# Fitting a nanobody to a Weeksellaceae peptidase-domain protein

This site asked a binder to cover exposed aromatic rings while also satisfying an acidic loop and its backbone hydrogen-bonding groups. The target was a peptidase S24/S26A/S26B/S26C domain-containing protein from Weeksellaceae. All structures and effects here were computed, not measured, with each effect resting on a predicted interface's score.

Target: MIKDKETVFFAKVSGDSLSGIGIFDGNLLVIQKGMLPVENDIIVVFLNDEYYVKKYKPSYKRNSSELKEIRLKSENPAYNDLYADENSEFFYWGLVTSNINIFR

Starting nanobody: QVQLQESGGGLVQAGGSLRLSCAASGSLSSNFHTGWYRQAPGKQREFVAISNIIWANYAGSVKGRFTISRDNAKNTVYLQMNSLEPEDTAVYYCNVVDGLTRYWGQGTQVTVSA

Folding the sequences together gives this model.
Amino acid sequence: MIKDKETVFFAKVSGDSLSGIGIFDGNLLVIQKGMLPVENDIIVVFLNDEYYVKKYKPSYKRNSSELKEIRLKSENPAYNDLYADENSEFFYWGLVTSNINIFR
Amino acid sequence: QVQLQESGGGLVQAGGSLRLSCAASGSLSSNFHTGWYRQAPGKQREFVAISNIIWANYAGSVKGRFTISRDNAKNTVYLQMNSLEPEDTAVYYCNVVDGLTRYWGQGTQVTVSA
């Protein structure tokens, strides 16, 4: 559900990279900015001059809460996972909180 | 419309420090993303530092020497540059992403002399 209109955005899905979790071409994503993601959240990220919607799989440095690497997992086996580390051109754009299927 | 104004550039000797500032004006959402890029003569623009709520990322060439920070009350982003080298000479650009729109500053020249 929408938590804060000032930080909530809508984006139309193009393609099928997330079809494995019921997100299809033409669906409308509801995206919340300003919320820290937790493992398995669906997130919008910028990586190497491109935007992606991927599942968030963080890993941490030994005995630390400091991030070591982020695996950006696809929910469609036809697509490869992506990886970001501390030297990547990366930023976390927002959290996908809802998907709107428009049938008619 | 968002406008970005960089400041703090200049001439400095190798080993020195500079702090760049980027003041944003206009209407921004509550959670914009920001970074610094640079372009040396004859080279492509390259990323230097990106700050977001989960991670600060740095190009390998500046890691440990540069620090990005922000003051949300002032809508201002900073780049602290320490142990400067001649290879750091470039025009430095502030970048802000708000929603799907990327905004760029006009750039500020940093020149590091041997």

Numbering runs sequentially along each chain, without an antibody scheme, and all substitutions are the binder's. Initially, binder His33, Ile50, Asn52 and Val97 surrounded target Phe91, while the binder's CDR2 loop followed the target's Asp85 to Glu89 stretch.

Candidate 1. Leucine in place of Ile50, aspartate in place of Asn52 and leucine in place of Asn57 greatly weakened predicted affinity. Ile50 and Asn52 had touched target Phe91, and Asn57 had hydrogen-bonded to the acidic stretch's backbone. No reliable pose emerged, but charge beside a ring and lost hydrogen bonds were plausible costs.

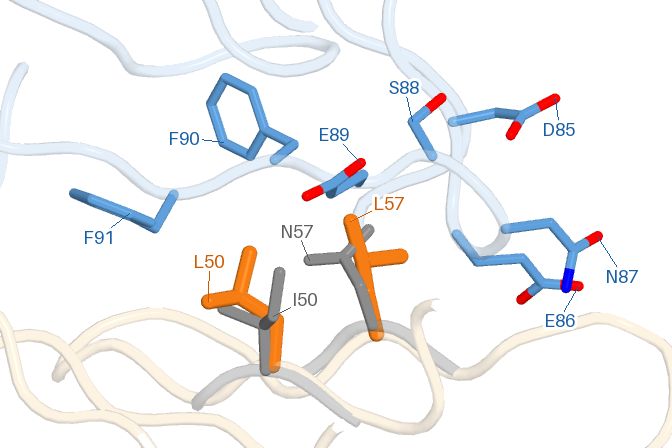
Leucine in place of Asn57 and Ile50, overlaid on the earlier pose, with old side chains gray, new ones orange and target Asp85 through Phe91 blue. The close-ups each come from a single predicted structure, whose polar contacts are dashed; some don't hold up in repeat predictions, and the text doesn't count them.

Candidate 2. Phenylalanine in place of both His33 and Trp55, with glutamate in place of Ile53, severely compromised modelled affinity. Trp55 had nestled among target residues including Leu67, Ile70 and Phe90, and Ile53 against target Leu36 and Tyr92. The new arrangement was uncertain, though a smaller ring and added charge may have suited these nonpolar neighbours poorly.

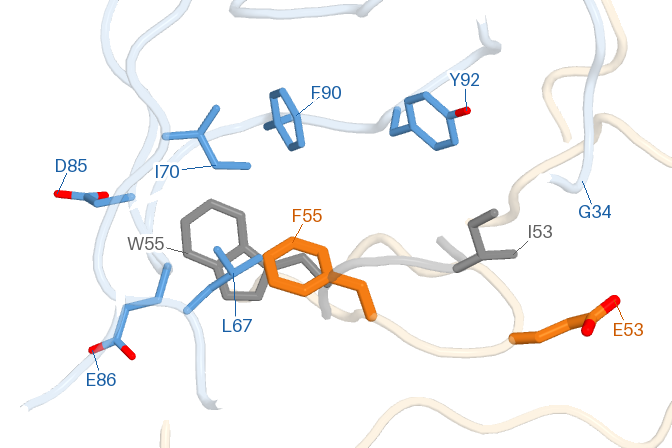
Phenylalanine in place of Trp55 and glutamate in place of Ile53, overlaid on the earlier pose near target Ile70, Phe90 and Tyr92.

Candidate 3. For predicted binding, aspartate in place of Asn31, histidine in place of Tyr58 and lysine in place of Arg102 were beneficial. In CDR1, Asp31 formed a salt bridge with target Lys33 and hydrogen-bonded to target Gly34's backbone. His58 preserved its predecessor's backbone bonds, while Lys102 gave up contacts with target Phe46 and Asp49. The new charge pair may have helped, but was not tested alone. This became the running best.

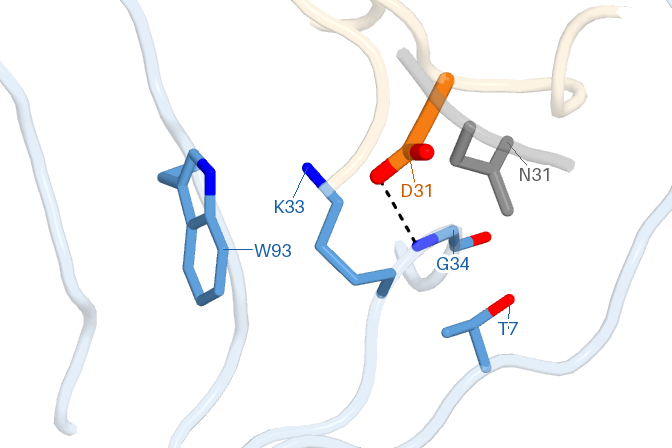
Aspartate in place of Asn31, beside target Lys33 and Gly34.

Candidate 4. What tryptophan in place of Ser30 and valine in place of Leu100 did to computed binding was reduce it sharply. Ser30 had lacked stable contacts, whereas Leu100 in CDR3 had rested on target Phe9 and Trp93. Without a dependable pose, tryptophan's bulk and valine's shorter reach both remained suspects.

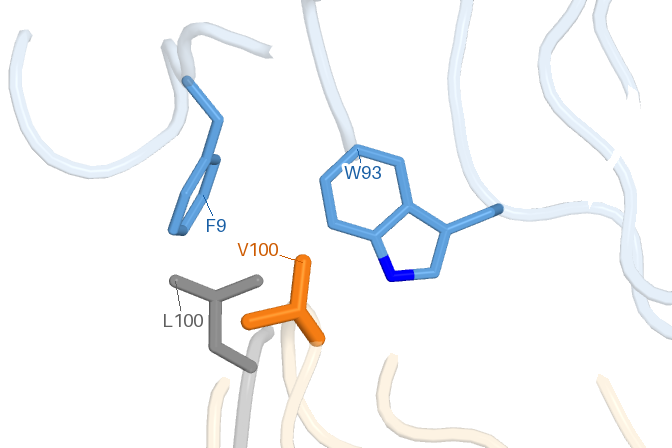
Valine in place of Leu100, near target Phe9 and Trp93.

Candidate 5. Phenylalanine in place of both Leu28 and Leu100, within the binding loops, had a roughly neutral influence on predicted binding. Position 28 stayed disengaged, while Phe100 kept target Trp93 and exchanged target Phe9 for Tyr51, perhaps an even trade of aromatic partners. Neither substitution was kept.

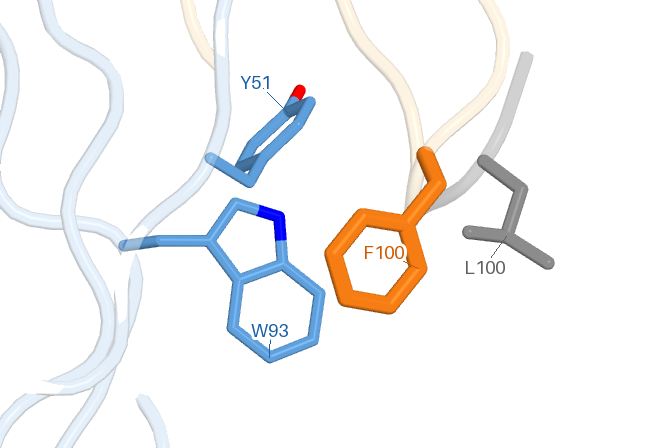
Phenylalanine in place of Leu100, near target Tyr51 and Trp93, with the old binder overlaid on the new pose.

Candidate 6. Tryptophan in place of Ser30 and phenylalanine in place of His33 greatly weakened expected affinity. In the running best, His33 hydrogen-bonded to target Lys33 and the backbone of target Tyr92, which phenylalanine's ring cannot do. The pose was unresolved, and extra bulk at either position could also have been responsible.

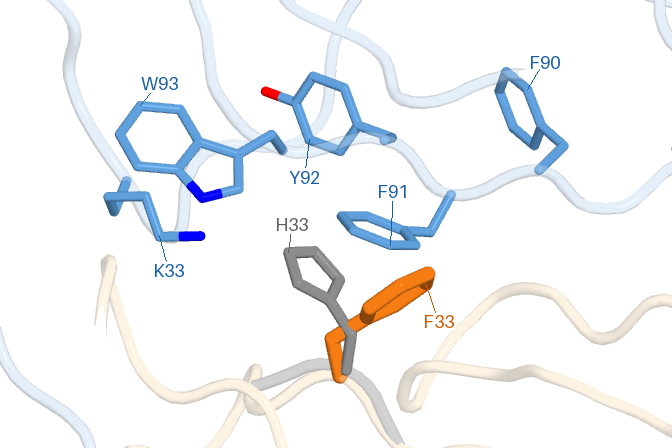
Phenylalanine in place of His33, overlaid on the earlier pose near target Lys33, Phe91 and Trp93.

Candidate 7. Tyrosine in place of Asp31 and arginine in place of Ile50 severely compromised predicted affinity. The pair removed the charge partner of target Lys33 and put a long cation where isoleucine had met target Glu89 and Phe91. Either could have hurt, and no trustworthy structure distinguished them.

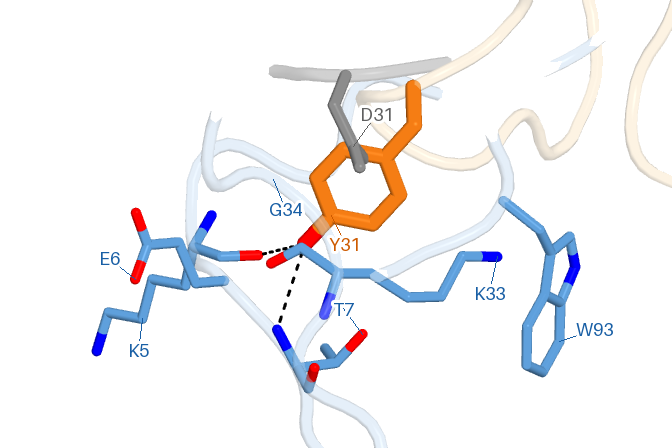
Tyrosine in place of Asp31, near target Lys33, Gly34 and Trp93.

Candidate 8. As far as modelled binding went, arginine in place of Ser29, leucine in place of Ser30 and tyrosine in place of Leu100 were about neutral. Positions 29 and 30 made no lasting contact. Tyr100 left target Trp93 but hydrogen-bonded to target Phe10's backbone. Binder Phe32 gained packing on target Lys33 as Asp31 lost its salt bridge, so gains and losses may have cancelled. The running best stood.

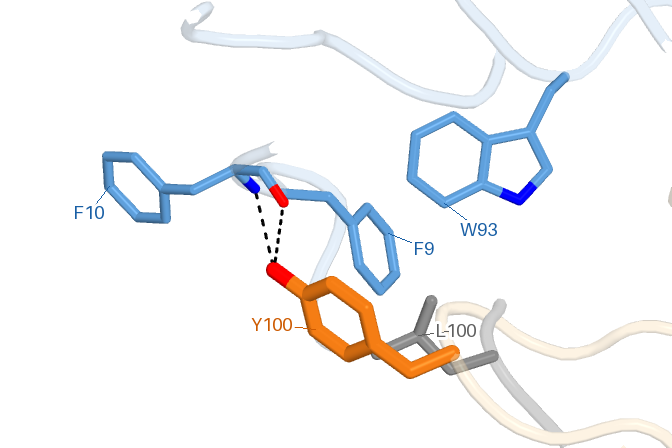
Tyrosine in place of Leu100, near target Phe9, Phe10 and Trp93.

Candidate 9. What arginine in place of Ser30, tyrosine in place of Phe32 and histidine in place of Asn57 did to predicted binding was reduce it steeply. Only Asn57 had held steady contacts, bonding to the backbone of target Asp85 and Glu86. A ring might have fitted poorly there, though the geometry remained unsettled.

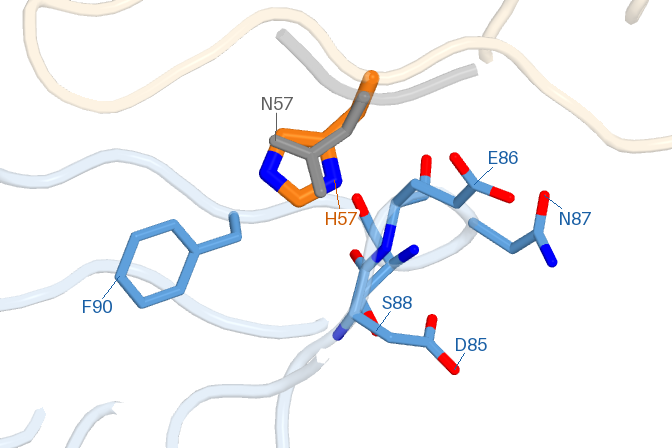
Histidine in place of Asn57, beside target Asp85 through Ser88.

Candidate 10. Leucine in place of Ser29 and serine in place of Asn57, in CDR1 and CDR2, strongly disfavored computed binding. Serine may have failed to reproduce asparagine's hydrogen bonds and packing at target Glu86. With no credible pose, a cost from Leu29 could not be excluded.

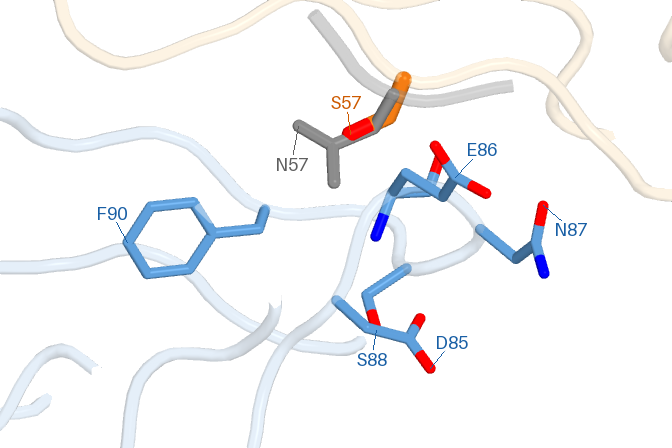
Serine in place of Asn57, beside target Asp85 through Ser88.

Candidate 11. Valine in place of Phe32 and aspartate in place of Trp55 greatly weakened predicted affinity. A broad packing surface gave way to a small anion where target Glu69, Asp85 and Glu86 lay close. Lost packing and repulsion were likely contributors, although the binder could not be placed reliably.

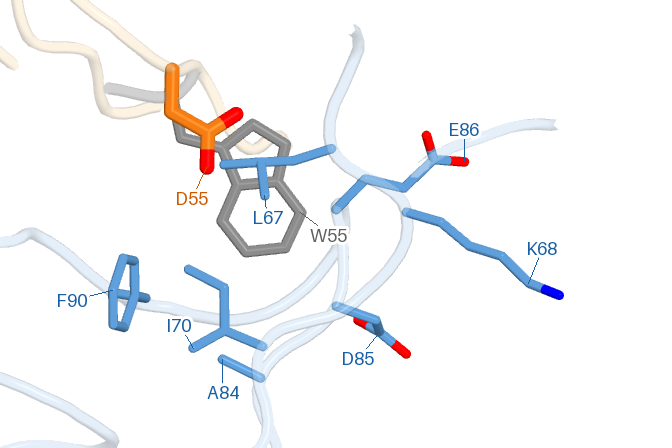
Aspartate in place of Trp55, overlaid on the earlier pose near target Ile70, Asp85 and Glu86.

Candidate 12. Valine in place of His33 and threonine in place of Asn57 boosted modelled affinity. Val33 shed histidine's hydrogen bonds and retained only target Phe91. Thr57 still leaned on target Glu86 but bonded to target Ser88's backbone instead. Compact valine may have suited the ring, and threonine offered a hydroxyl plus a methyl group that serine lacks. Both entered the running best, their contributions unseparated.

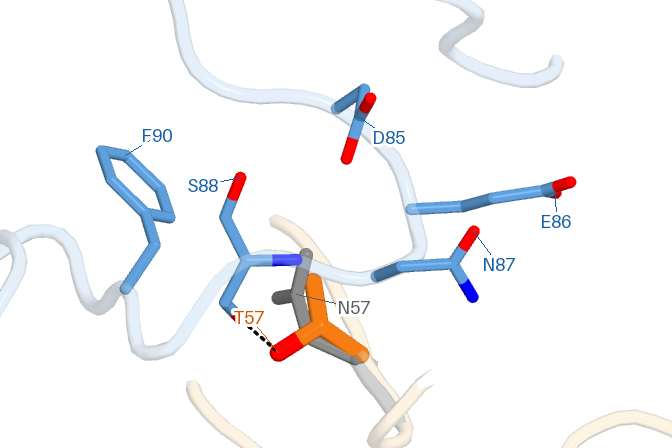
Threonine in place of Asn57, near target Glu86 and Ser88.

Candidate 13. For predicted binding, isoleucine in place of Leu28, valine in place of Ile53 and methionine in place of Leu100 were highly detrimental. Ile53 had reached target Gly34, Leu36 and Tyr92, so shortening it might have loosened that patch. No convincing pose was available to check this.

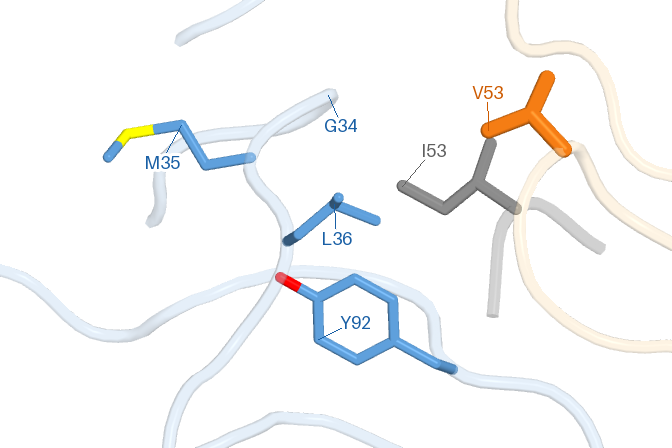
Valine in place of Ile53, overlaid on the earlier pose near target Gly34, Leu36 and Tyr92.

Candidate 14. What isoleucine in place of Leu28 and methionine in place of Leu100 did to expected binding was essentially nothing. Ile28 found no stable partner, and flexible, nonpolar Met100 covered target Phe9 and Trp93 as leucine had. Neither was retained, but the comparison implicated Val53 in the previous candidate's drop.

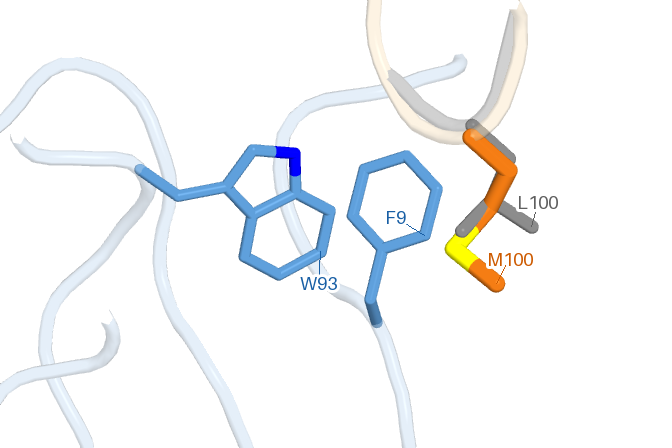
Methionine in place of Leu100, near target Phe9 and Trp93.

Candidate 15. Valine in place of Ile50 and leucine in place of Val97, within the binding surface, strongly disfavored predicted binding. Val50 kept target Phe91 but lost target Glu89 and Phe90. Leu97 also kept Phe91 and added target Tyr51. Lost reach at position 50 or crowding at 97 could have explained the decline.

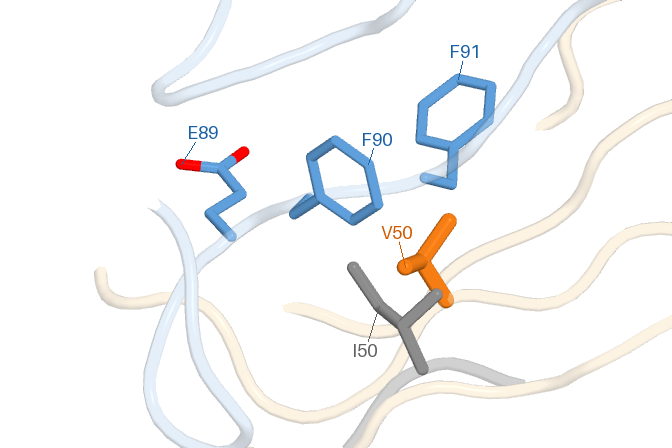
Valine in place of Ile50, beside target Glu89, Phe90 and Phe91.

Candidate 16. Asparagine in place of Phe32, valine in place of Ile53 and methionine in place of Leu100 severely compromised computed affinity. Positions 53 and 100 lost their steady contacts, and binder Ile54 left target Phe90. Phe32 had lacked a regular target partner but may have supported its own loop, so its removal could have compounded the shortening at 53.

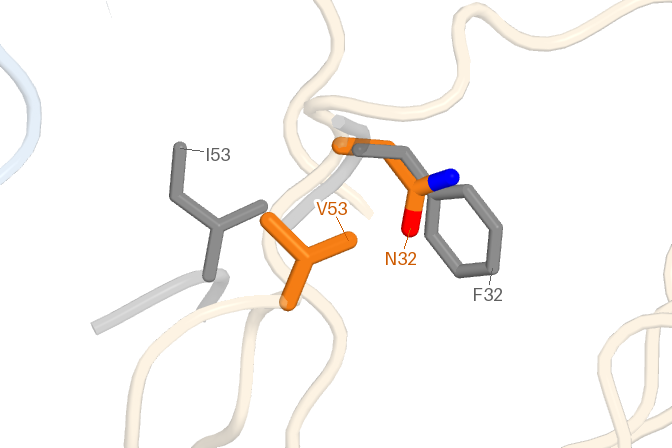
Valine in place of Ile53 and asparagine in place of Phe32, with the old binder overlaid on the new pose.

Candidate 17. As far as predicted binding went, glycine in place of Asn52, valine in place of Ile53 and isoleucine in place of Ala56 were beneficial. Gly52 only grazed target Phe91, Val53 retained just target Tyr92, and Ile56 brushed target Glu86. These sparse contacts did not explain the gain. Its new neighbours may have let CDR2 accommodate Val53, and all three were carried forward.

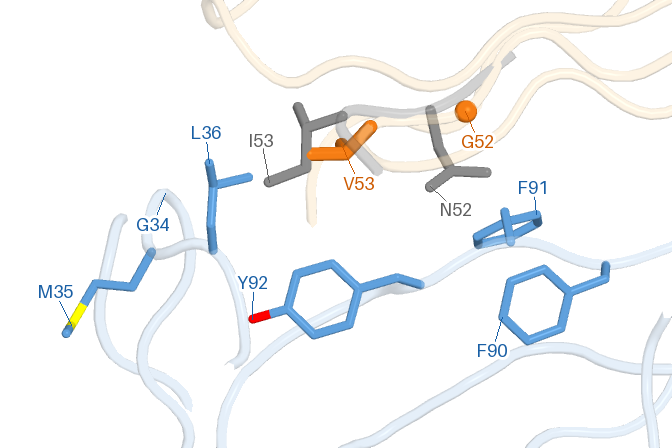
Valine in place of Ile53 and glycine in place of Asn52, near target Leu36, Phe91 and Tyr92.

Candidate 17, which inherited the substitutions of candidates 3 and 12, was the overall best, with predicted binding far better than the start and a confidently modelled interface.

Final nanobody: QVQLQESGGGLVQAGGSLRLSCAASGSLSSDFVTGWYRQAPGKQREFVAISGVIWITHAGSVKGRFTISRDNAKNTVYLQMNSLEPEDTAVYYCNVVDGLTKYWGQGTQVTVSA

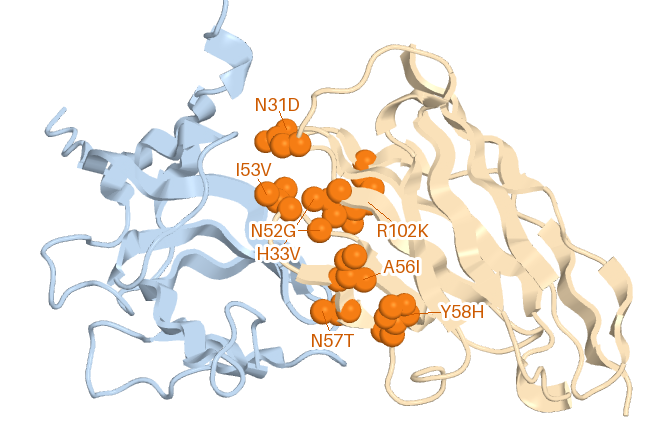
The final complex, with the target pale blue, the binder pale orange and side chains that differ from the start as orange spheres.

The predictions favored aliphatic binder side chains against the target's rings: Val33, Ile50 and Val97 around target Phe91, and Ile54 on target Phe90 and Tyr92. They also favored designs with the broad Trp55 ring, an acidic residue at 31 facing target Lys33, and threonine at 57 bonding to the loop backbone. Binder framework residues Tyr37 and Lys63 supplied polar partners for target Glu89 and Glu86, while position 100 accepted leucine, methionine, phenylalanine or tyrosine.

Changes to avoid, inferred mostly from combined substitutions, were replacing Ile50, shrinking Trp55, adding charge at 52 or 53, and placing tryptophan at 30 or phenylalanine at 33. Valine at 53 was favored only alongside Gly52 and Ile56, so that stretch of CDR2 was best judged as a unit.